Designing a minibinder for a bacteriophage CI repressor

How do you cover an oily protein surface that has charges scattered around it? Burying hydrophobic side chains is generally favorable, but taking water away from a charge is costly unless a partner replaces it. Our target, a bacteriophage CI repressor from Paracoccaceae, poses this problem at a largely helical site.

The target sequence is: MDMDADQIVDALKGHFNVDSDIELARALKIDKRTVSAWRSRKRVPQRFIGMLTGQSSHPHAVGPVYWHNQEKAAFCLALFRYARAYTSEFNEKGFNEALKVLDHANDDFWALMRRAQSDIGKLEGGNSTSAALSMLIHDDIENSAAINEQSHRIMRENRPSITWSDGTTTDAKGRPLSSS

The starting binder has 63 residues and three helices: MSSLKSFLAKLRGLDPDEFKITVKGFRKALKKRRKKKSDPEIDEKIDAFYDFLEEVVDILNES

Predicted structure:
């Protein structure tokens, strides 16, 4: 939990795939003496510590640090839309089958989460969060084919890609993208 | 089951007790809407989903 400055500098070198403090300073576009000062003063500025949170050097915790009511509603709507994208059955069996892959398709879910937050937000001007969610689920069922096509498009078109320090490009789950 | 449990275990900041109360509130809003606009086939599908959400709450409560 408490990392000292030497451990943080070494983690940053791993993050940038460099072997020396001089190379780290070059990657960070700072003076080499600044990295030395971090070690001697036993303090690394928080902005550089924050760079490590973009690598999987800590437990794989995802989602908001604190969940507001809108985010909880969006989570429910995203779960609904994700399940529907992978099953045509609106029952316990269908939901369980659709969600067998949820852990492996986190990017797909979070793309739907962002859309769900937007959809709920548009209705909150005249509705409570709970009412907005009920309206959207009901409308989604009434327009099932169109919403399913929309969900697949959102998941496909909004997938982020990550270029790691070794030059490989993956989706946010670490799966290789097709060569391009 | 285990894939969903693994996914839910990675979430931070989602308190199971608070989420349970929130899901109950969402279900209350559903009942109010049902009084105004009721379609038994759609209502059955929505109820199946909220039953599933209560299963999600139960999984979040598992340590």
């Amino acid at each position: 939990m408490d990392m000292d400055a030497d451990q943080i500098v070494d983690a940053l070198k791993g993050h940038f795939n460099v072997d020396s403090d001089i190379e780290l300073a070059r990657a960070l576009k700072i003076d080499k003496r600044t990295v030395s000062a971090w070690r001697s003063r036993k303090r690394v500025p928080q902005r550089f510590i924050g760079m490590l949170t973009g690598q999987s050097s800590h437990p794989h915790a995802v989602g908001p640090v604190y969940w507001h009511n809108q985010e909880k509603a969006a989570f429910c709507l995203a779960l609904f839309r994700y399940a529907r994208a992978y099953t045509s059955e609106f029952n316990e069996k269908g939901f369980n089958e659709a969600l067998k892959v949820l852990d492996h398709a986190n990017d797909d879910f979070w793309a739907l989460m962002r859309r769900a937050q937007s959809d709920i937000g548009k209705l909150e001007g005249g509705n409570s969060t709970s009412a907005a969610l009920s309206m959207l689920i009901h409308d989604d069922i009434e327009n099932s084919a169109a919403i399913n096509e929309q969900s697949h498009r959102i998941m496909r078109e909004n997938r982020p890609s990550i270029t790691w320090s070794d030059g490989t490009t993956t989706d946010a789950k670490g799966r290789p993208l097709s060569s391009s | 089951m285990s894939s969903l449990k693994s996914f839910l275990a990675k979430l931070r900041g989602l308190d199971p007790d608070e989420f349970k109360i929130t899901v109950k509130g969402f279900r209350k809003a559903l009942k109010k809407r049902r009084k105004k606009k009721s379609d038994p086939e759609i209502d059955e599908k929505i109820d199946a989903f909220y039953d599933f959400l209560e299963e999600v709450v139960d999984i979040l409560n598992e340590s």

All structures and binding outcomes here are computed predictions, not measurements. Each mutant is made from, and compared with, the best design so far, called the template.

Is swapping binder Phe26 to Gly and Leu53 to Lys likely to harm binding? Yes, predicted binding is far weaker. Phe26, on the second helix, lies against target Lys72, Ala73, Cys76, Ser130 and Leu133, while Leu53 reaches Cys76 from the third. The mutant has no reliable bound structure, but glycine probably leaves a cavity while lysine brings charge into an oily patch.

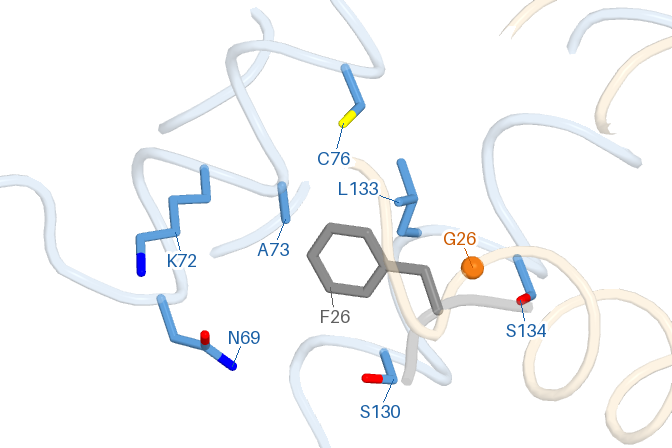
Binder Phe26 (gray) to Gly (orange), overlaid on the template's pose, with target residues including Cys76 and Leu133 in blue. Dashes in these pictures mark polar contacts in a single prediction; the discussion ignores those that don't recur across predictions.

Does Phe26 to Lys with Lys45 to Gln bring about stronger binding? No, modelled binding weakens sharply, and the binder's placement becomes uncertain. Lysine is long, but it is a poor substitute for a flat, uncharged ring. The other swap may disturb Lys45's contacts with target Phe90 and Ile141, so the blame cannot be assigned.

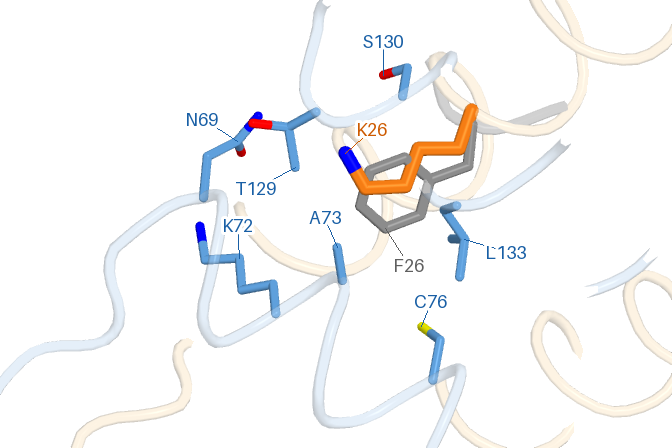
Phe26 to Lys, overlaid on the template's pose, near target Lys72, Cys76 and Leu133.

How does the mutant with Thr22 to Asp and Lys37 to Ala compare with the template? Its predicted affinity falls far short. Thr22 rests against target Lys72, while Lys37, in a loop, touches target His138 and forms a salt bridge with Glu142. Alanine cannot keep that bridge, and aspartate may be costly to bury even beside a lysine, though there is no dependable structure to check.

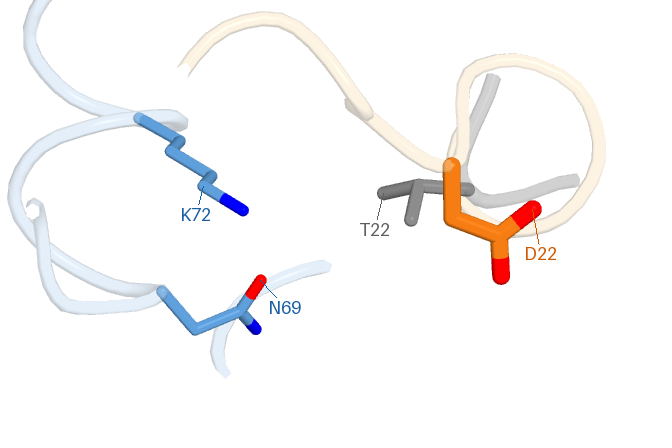
Thr22 to Asp beside target Asn69 and Lys72.

What happens to predicted affinity with Ser3 to Asn and Ser6 to His? It holds about steady. On the first helix, Asn3 keeps serine's hydrogen bond to the backbone of target Lys100. Ser6 only grazes target Asp103, and His6 does little more, brushing Asp103 and His104. Little seems gained or lost, and the starting design remains the template.

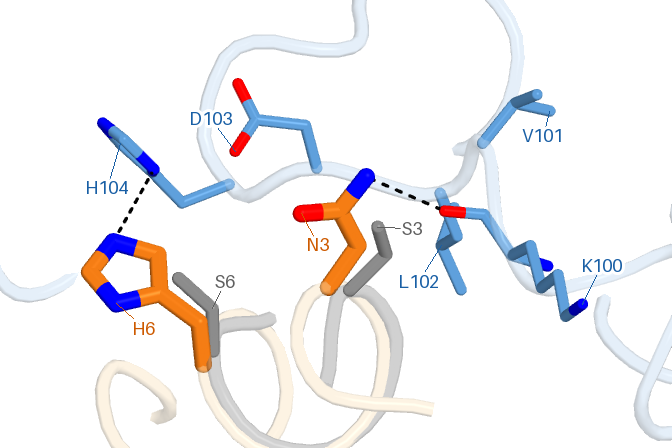
Ser3 to Asn and Ser6 to His, with the template overlaid, near target Lys100, Asp103 and His104.

What outcome should we expect from Phe19 to Lys and Tyr50 to Met? Binding is likely to be badly impaired. Phe19, on the second helix, nestles against target Lys72, Phe75 and Cys76, and Tyr50 meets target Ile137. No convincing complex emerges. Trading a ring for a positive charge beside Lys72 is a plausible cause, although methionine may contribute.

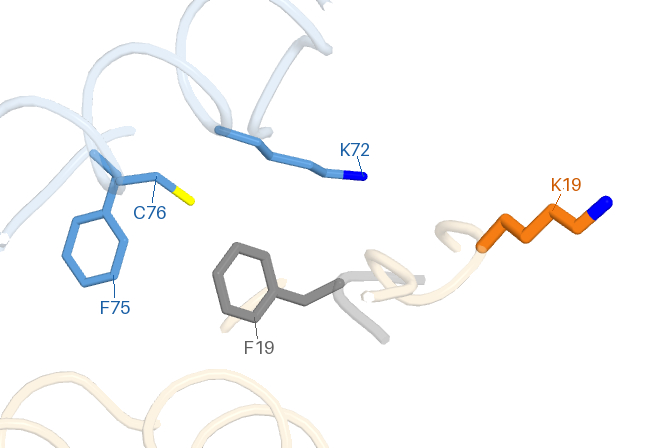
Phe19 to Lys, overlaid on the template's pose, near target Lys72, Phe75 and Cys76.

Are Arg33 to Leu and Phe49 to Leu likely to hurt? Yes, predicted binding weakens. From the third helix, Phe49 reaches a hydrophobic cluster of target Cys76, Leu79, Phe80, Phe95 and Ile137. Leucine keeps only Phe80 and Ile137. Arg33 lies along target Ser134 and Met135, whereas Leu33 just skims Ser134. A new contact from binder Leu30 to Ser134 apparently cannot compensate.

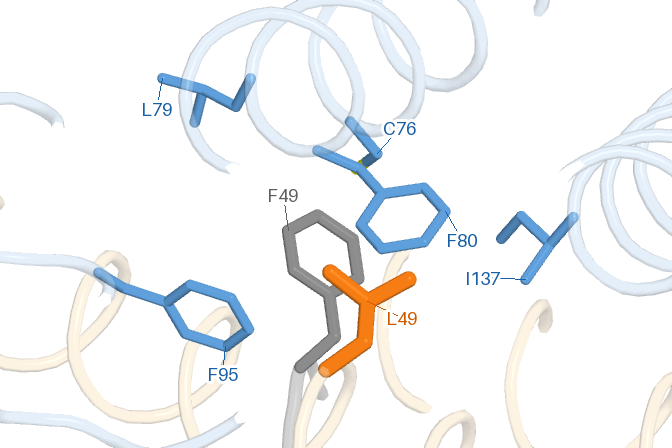
Phe49 to Leu among target Cys76, Leu79, Phe80, Phe95 and Ile137.

Do Arg33 to Phe and Phe49 to Met strengthen binding? No, computed binding is weaker. Phe33 keeps arginine's neighbors and adds target His138, and binder Leu30 again meets Ser134. But Met49, like leucine, reaches only target Phe80 and Ile137. The shared loss suggests that being hydrophobic is not enough at position 49, where the ring's breadth seems to matter.

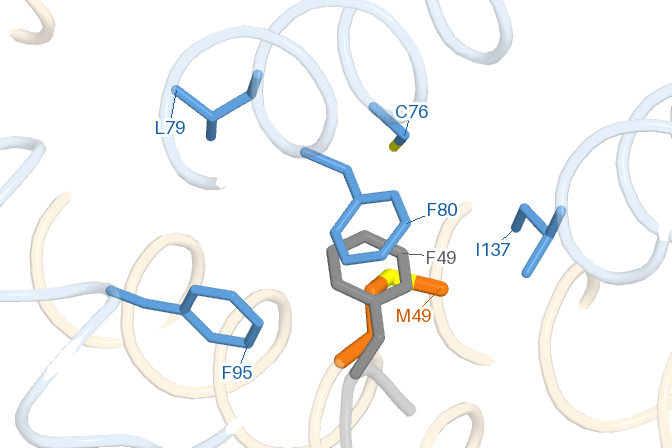
Phe49 to Met among target Cys76, Leu79, Phe80, Phe95 and Ile137.

How does Leu14 to Arg with Val56 to Ala measure up against the template? Predicted affinity is far lower, with no trustworthy bound arrangement. Leu14, in the loop after the first helix, leans on target Trp67, where a long, charged arginine may fit poorly. Val56 has no consistent target contact, so any effect of shrinking it could come through the binder's own fold.

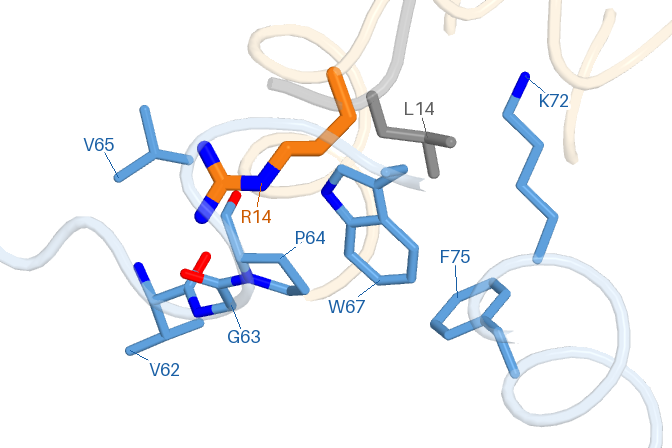
Leu14 to Arg, overlaid on the template's pose, near target Trp67, Lys72 and Phe75.

How does predicted affinity change with Arg33 to Tyr and Phe52 to Pro? It falls. Tyr33 adds a contact with target His138, while position 52 leaves target Phe95 and Leu99 for Glu92 and Asn96. Proline lacks the backbone hydrogen that helices use for bonding and may distort the third helix. In keeping with that, binder Ile46 and Phe49 both lose target Ile137, and Phe49 also loses Cys76.

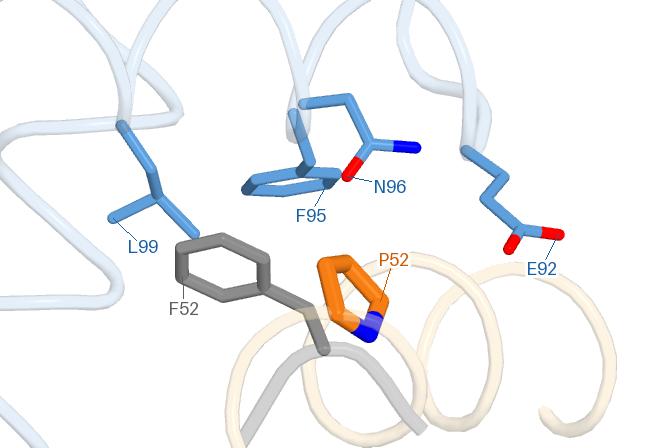
Phe52 to Pro, with the template overlaid, near target Glu92, Phe95, Asn96 and Leu99.

What is the expected result of Phe7 to Val and Phe19 to Ala? Binding is likely much worse. Phe7, on the first helix, sits among target Phe75, Leu102, Asp103, Asn106, Phe109 and Trp110, and Phe19 also touches Phe75. The mutant cannot be placed with confidence, but the smaller side chains presumably leave this aromatic region underfilled.

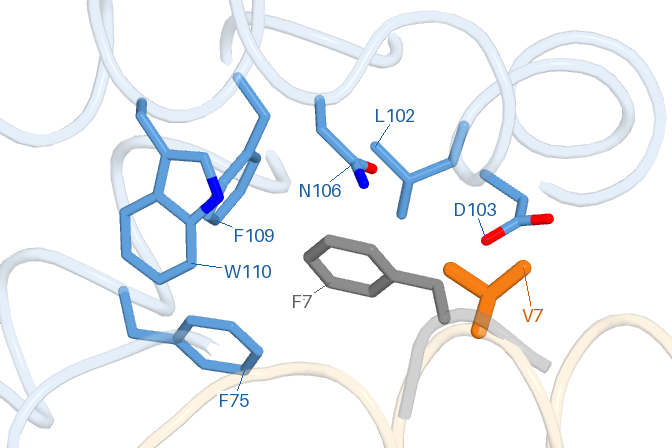
Phe7 to Val, overlaid on the template's pose, near target Phe75, Phe109 and Trp110.

Is Arg33 to Tyr with Lys45 to Glu likely to harm binding? No, it is predicted to help. Glu45 keeps lysine's contacts with target Phe90 and Ile141 and adds a salt bridge to target Arg84, so a negative charge seems to suit this part of the third helix. Tyr33 reaches target His138 as well as Ser134 and Met135. Elsewhere, binder Ala48 gains target Asn91, and Tyr50 loses target Ile137. Neither swap is tested alone, and both pass into the new template.

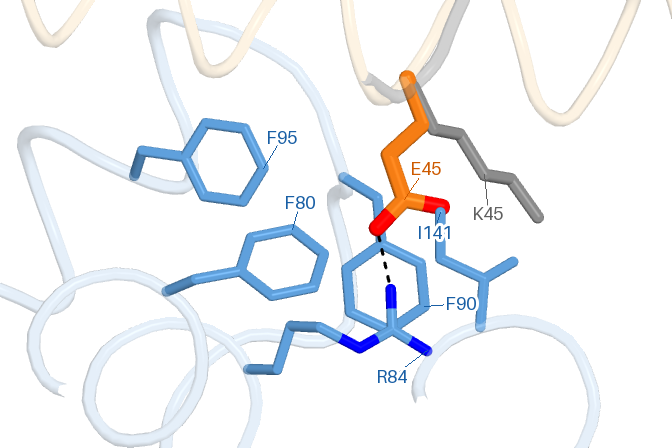
Lys45 to Glu, with the earlier binder overlaid, near target Arg84, Phe90 and Ile141.

Do Arg12 to Met and Ala48 to Tyr give stronger binding than this template? No, predicted binding weakens. Met12 preserves the loop's backbone hydrogen bonds to target Val62 and Trp67, but loses arginine's hydrogen bond to the Gly63 backbone and its contact with Val65. Methionine's side chain cannot donate such a bond, which may explain the decline. Tyr48, for all its bulk, touches only target Asn91, as alanine does.

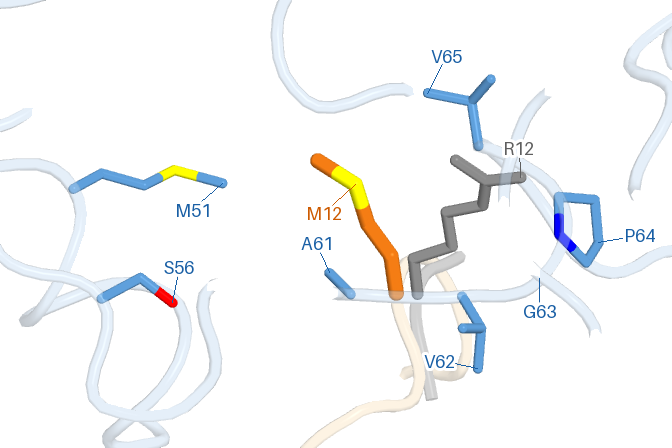
Arg12 to Met beside target Val62, Gly63 and Val65.

How does the mutant with Phe52 to Val and Ser63 to Leu compare? It is predicted to outperform the template. Val52 keeps target Phe95, gives up Asn96 and Leu99, and picks up Glu92. At the binder's tip, Leu63 brushes target Pro45, as serine does, and also Arg47. These local changes do not readily explain the gain. The binder may settle differently, since its Leu8 now meets target Phe75 and its Phe26 trades target Lys72 and Ala73 for Ser134 and Ile137. Both swaps join the template.

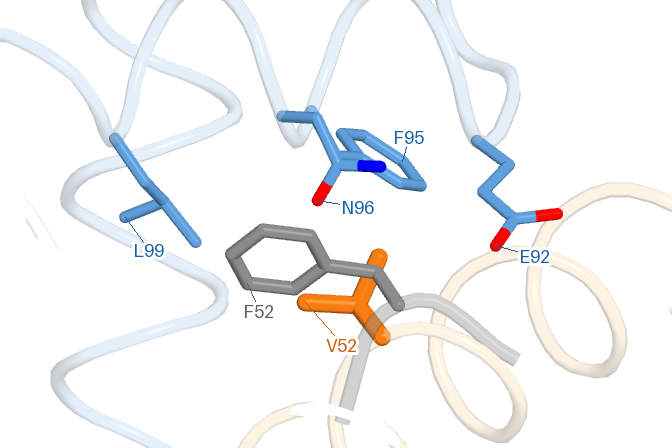
Phe52 to Val near target Glu92, Phe95, Asn96 and Leu99.

Which way does predicted affinity move with Ala29 to Leu and Glu62 to Ile? It drops. Ala29 faces target Ser130, and leucine extends to Ala131 too, but binder Phe26 loses target Ser134 and binder Ile46 loses His138. The larger side chain may wedge the surfaces apart. Position 62 goes from no regular contact to a glancing one with target Arg43.

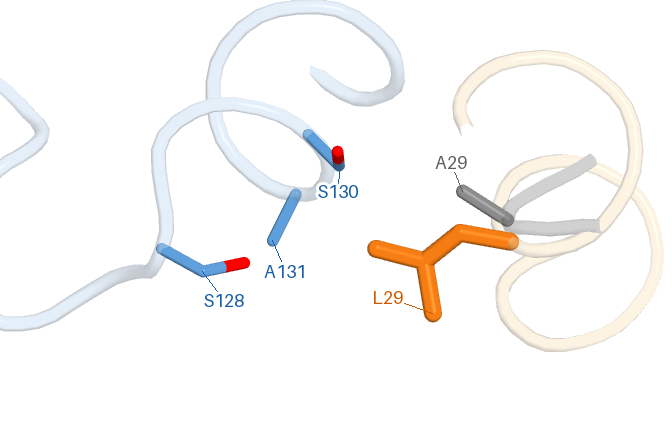
Ala29 to Leu, with the template overlaid, beside target Ser128, Ser130 and Ala131.

What should we expect from Ser3 to Lys and Phe19 to Ile? Binding is likely impaired. Lys3 touches target Val101 but gives up the hydrogen bond to the Lys100 backbone. Ile19 retains target Lys72 while losing Phe75 and Cys76. Binder Ser6 and Lys10 also lose their polar links to target Asp103, suggesting that the first helix shifts.

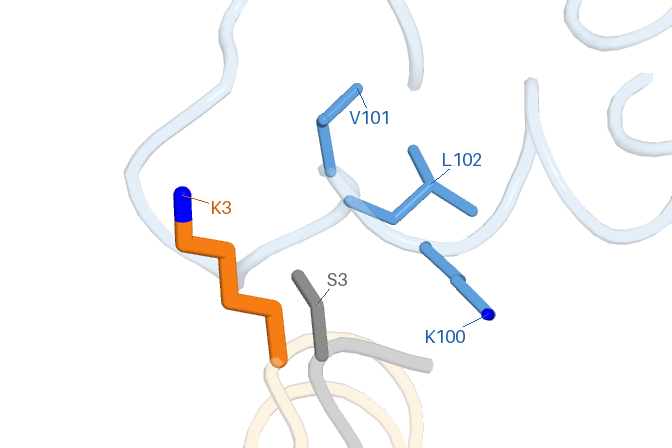
Ser3 to Lys, with the template overlaid, beside target Lys100, Val101 and Leu102.

Are Phe19 to Leu and Glu45 to Asp likely to be harmful? Yes, modelled binding is far weaker. Leu19 holds target Phe75 but loses Lys72 and Cys76. Asp45 keeps target Phe90 but loses Phe95, Ile141 and the salt bridge to Arg84, plausibly because it is one carbon shorter. Binder Phe49 also slips off Cys76. Both swaps preserve the general chemistry, so shape and reach appear to matter.

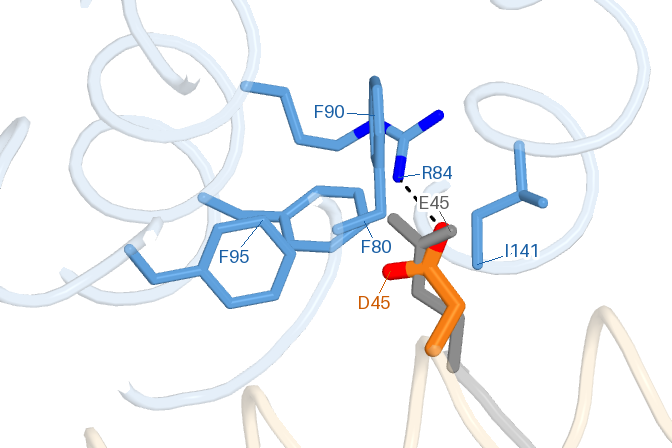
Glu45 to Asp near target Arg84, Phe90, Phe95 and Ile141.

The best design overall carries Arg33 to Tyr, Lys45 to Glu, Phe52 to Val and Ser63 to Leu. It is predicted to bind far better than the starting design, and its interface is modelled with confidence.

Its sequence is: MSSLKSFLAKLRGLDPDEFKITVKGFRKALKKYRKKKSDPEIDEEIDAFYDVLEEVVDILNEL

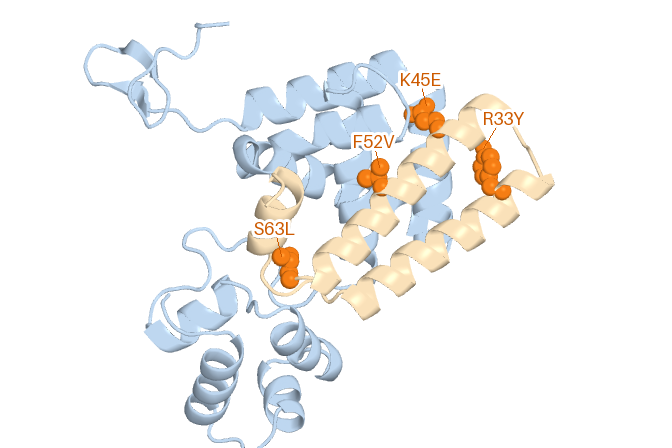
The final complex, with the target pale blue, the binder pale orange and the changed side chains as orange spheres.

So what does this target want? The predictions favor broad aromatic rings at the heart of the interface. Binder Phe7 sits against target Phe75, Leu102 and Phe109; Phe19 against target Lys72, Phe75 and Cys76; Phe26 against target Leu133 and Ile137; and Phe49 in the cluster around target Phe80 and Phe95. Every mutant that replaces one of these fares worse, though always with a second swap present. Binder Leu11 and Leu14 extend the oily surface over target Trp67.

Around that core, the predictions favor polar partners with enough reach: binder Glu45 for target Arg84, Lys10 for target Asp103, Glu18 for target Lys72, and Arg12 for the backbone of target Gly63. Tyr33 and the compact Val52 belong to favorable pairs of swaps, and position 29 seems best kept small. The changes to avoid appear to be shrinking the core rings, putting charge into hydrophobic contacts, placing proline within the third helix, and shortening a side chain that has to span a salt bridge.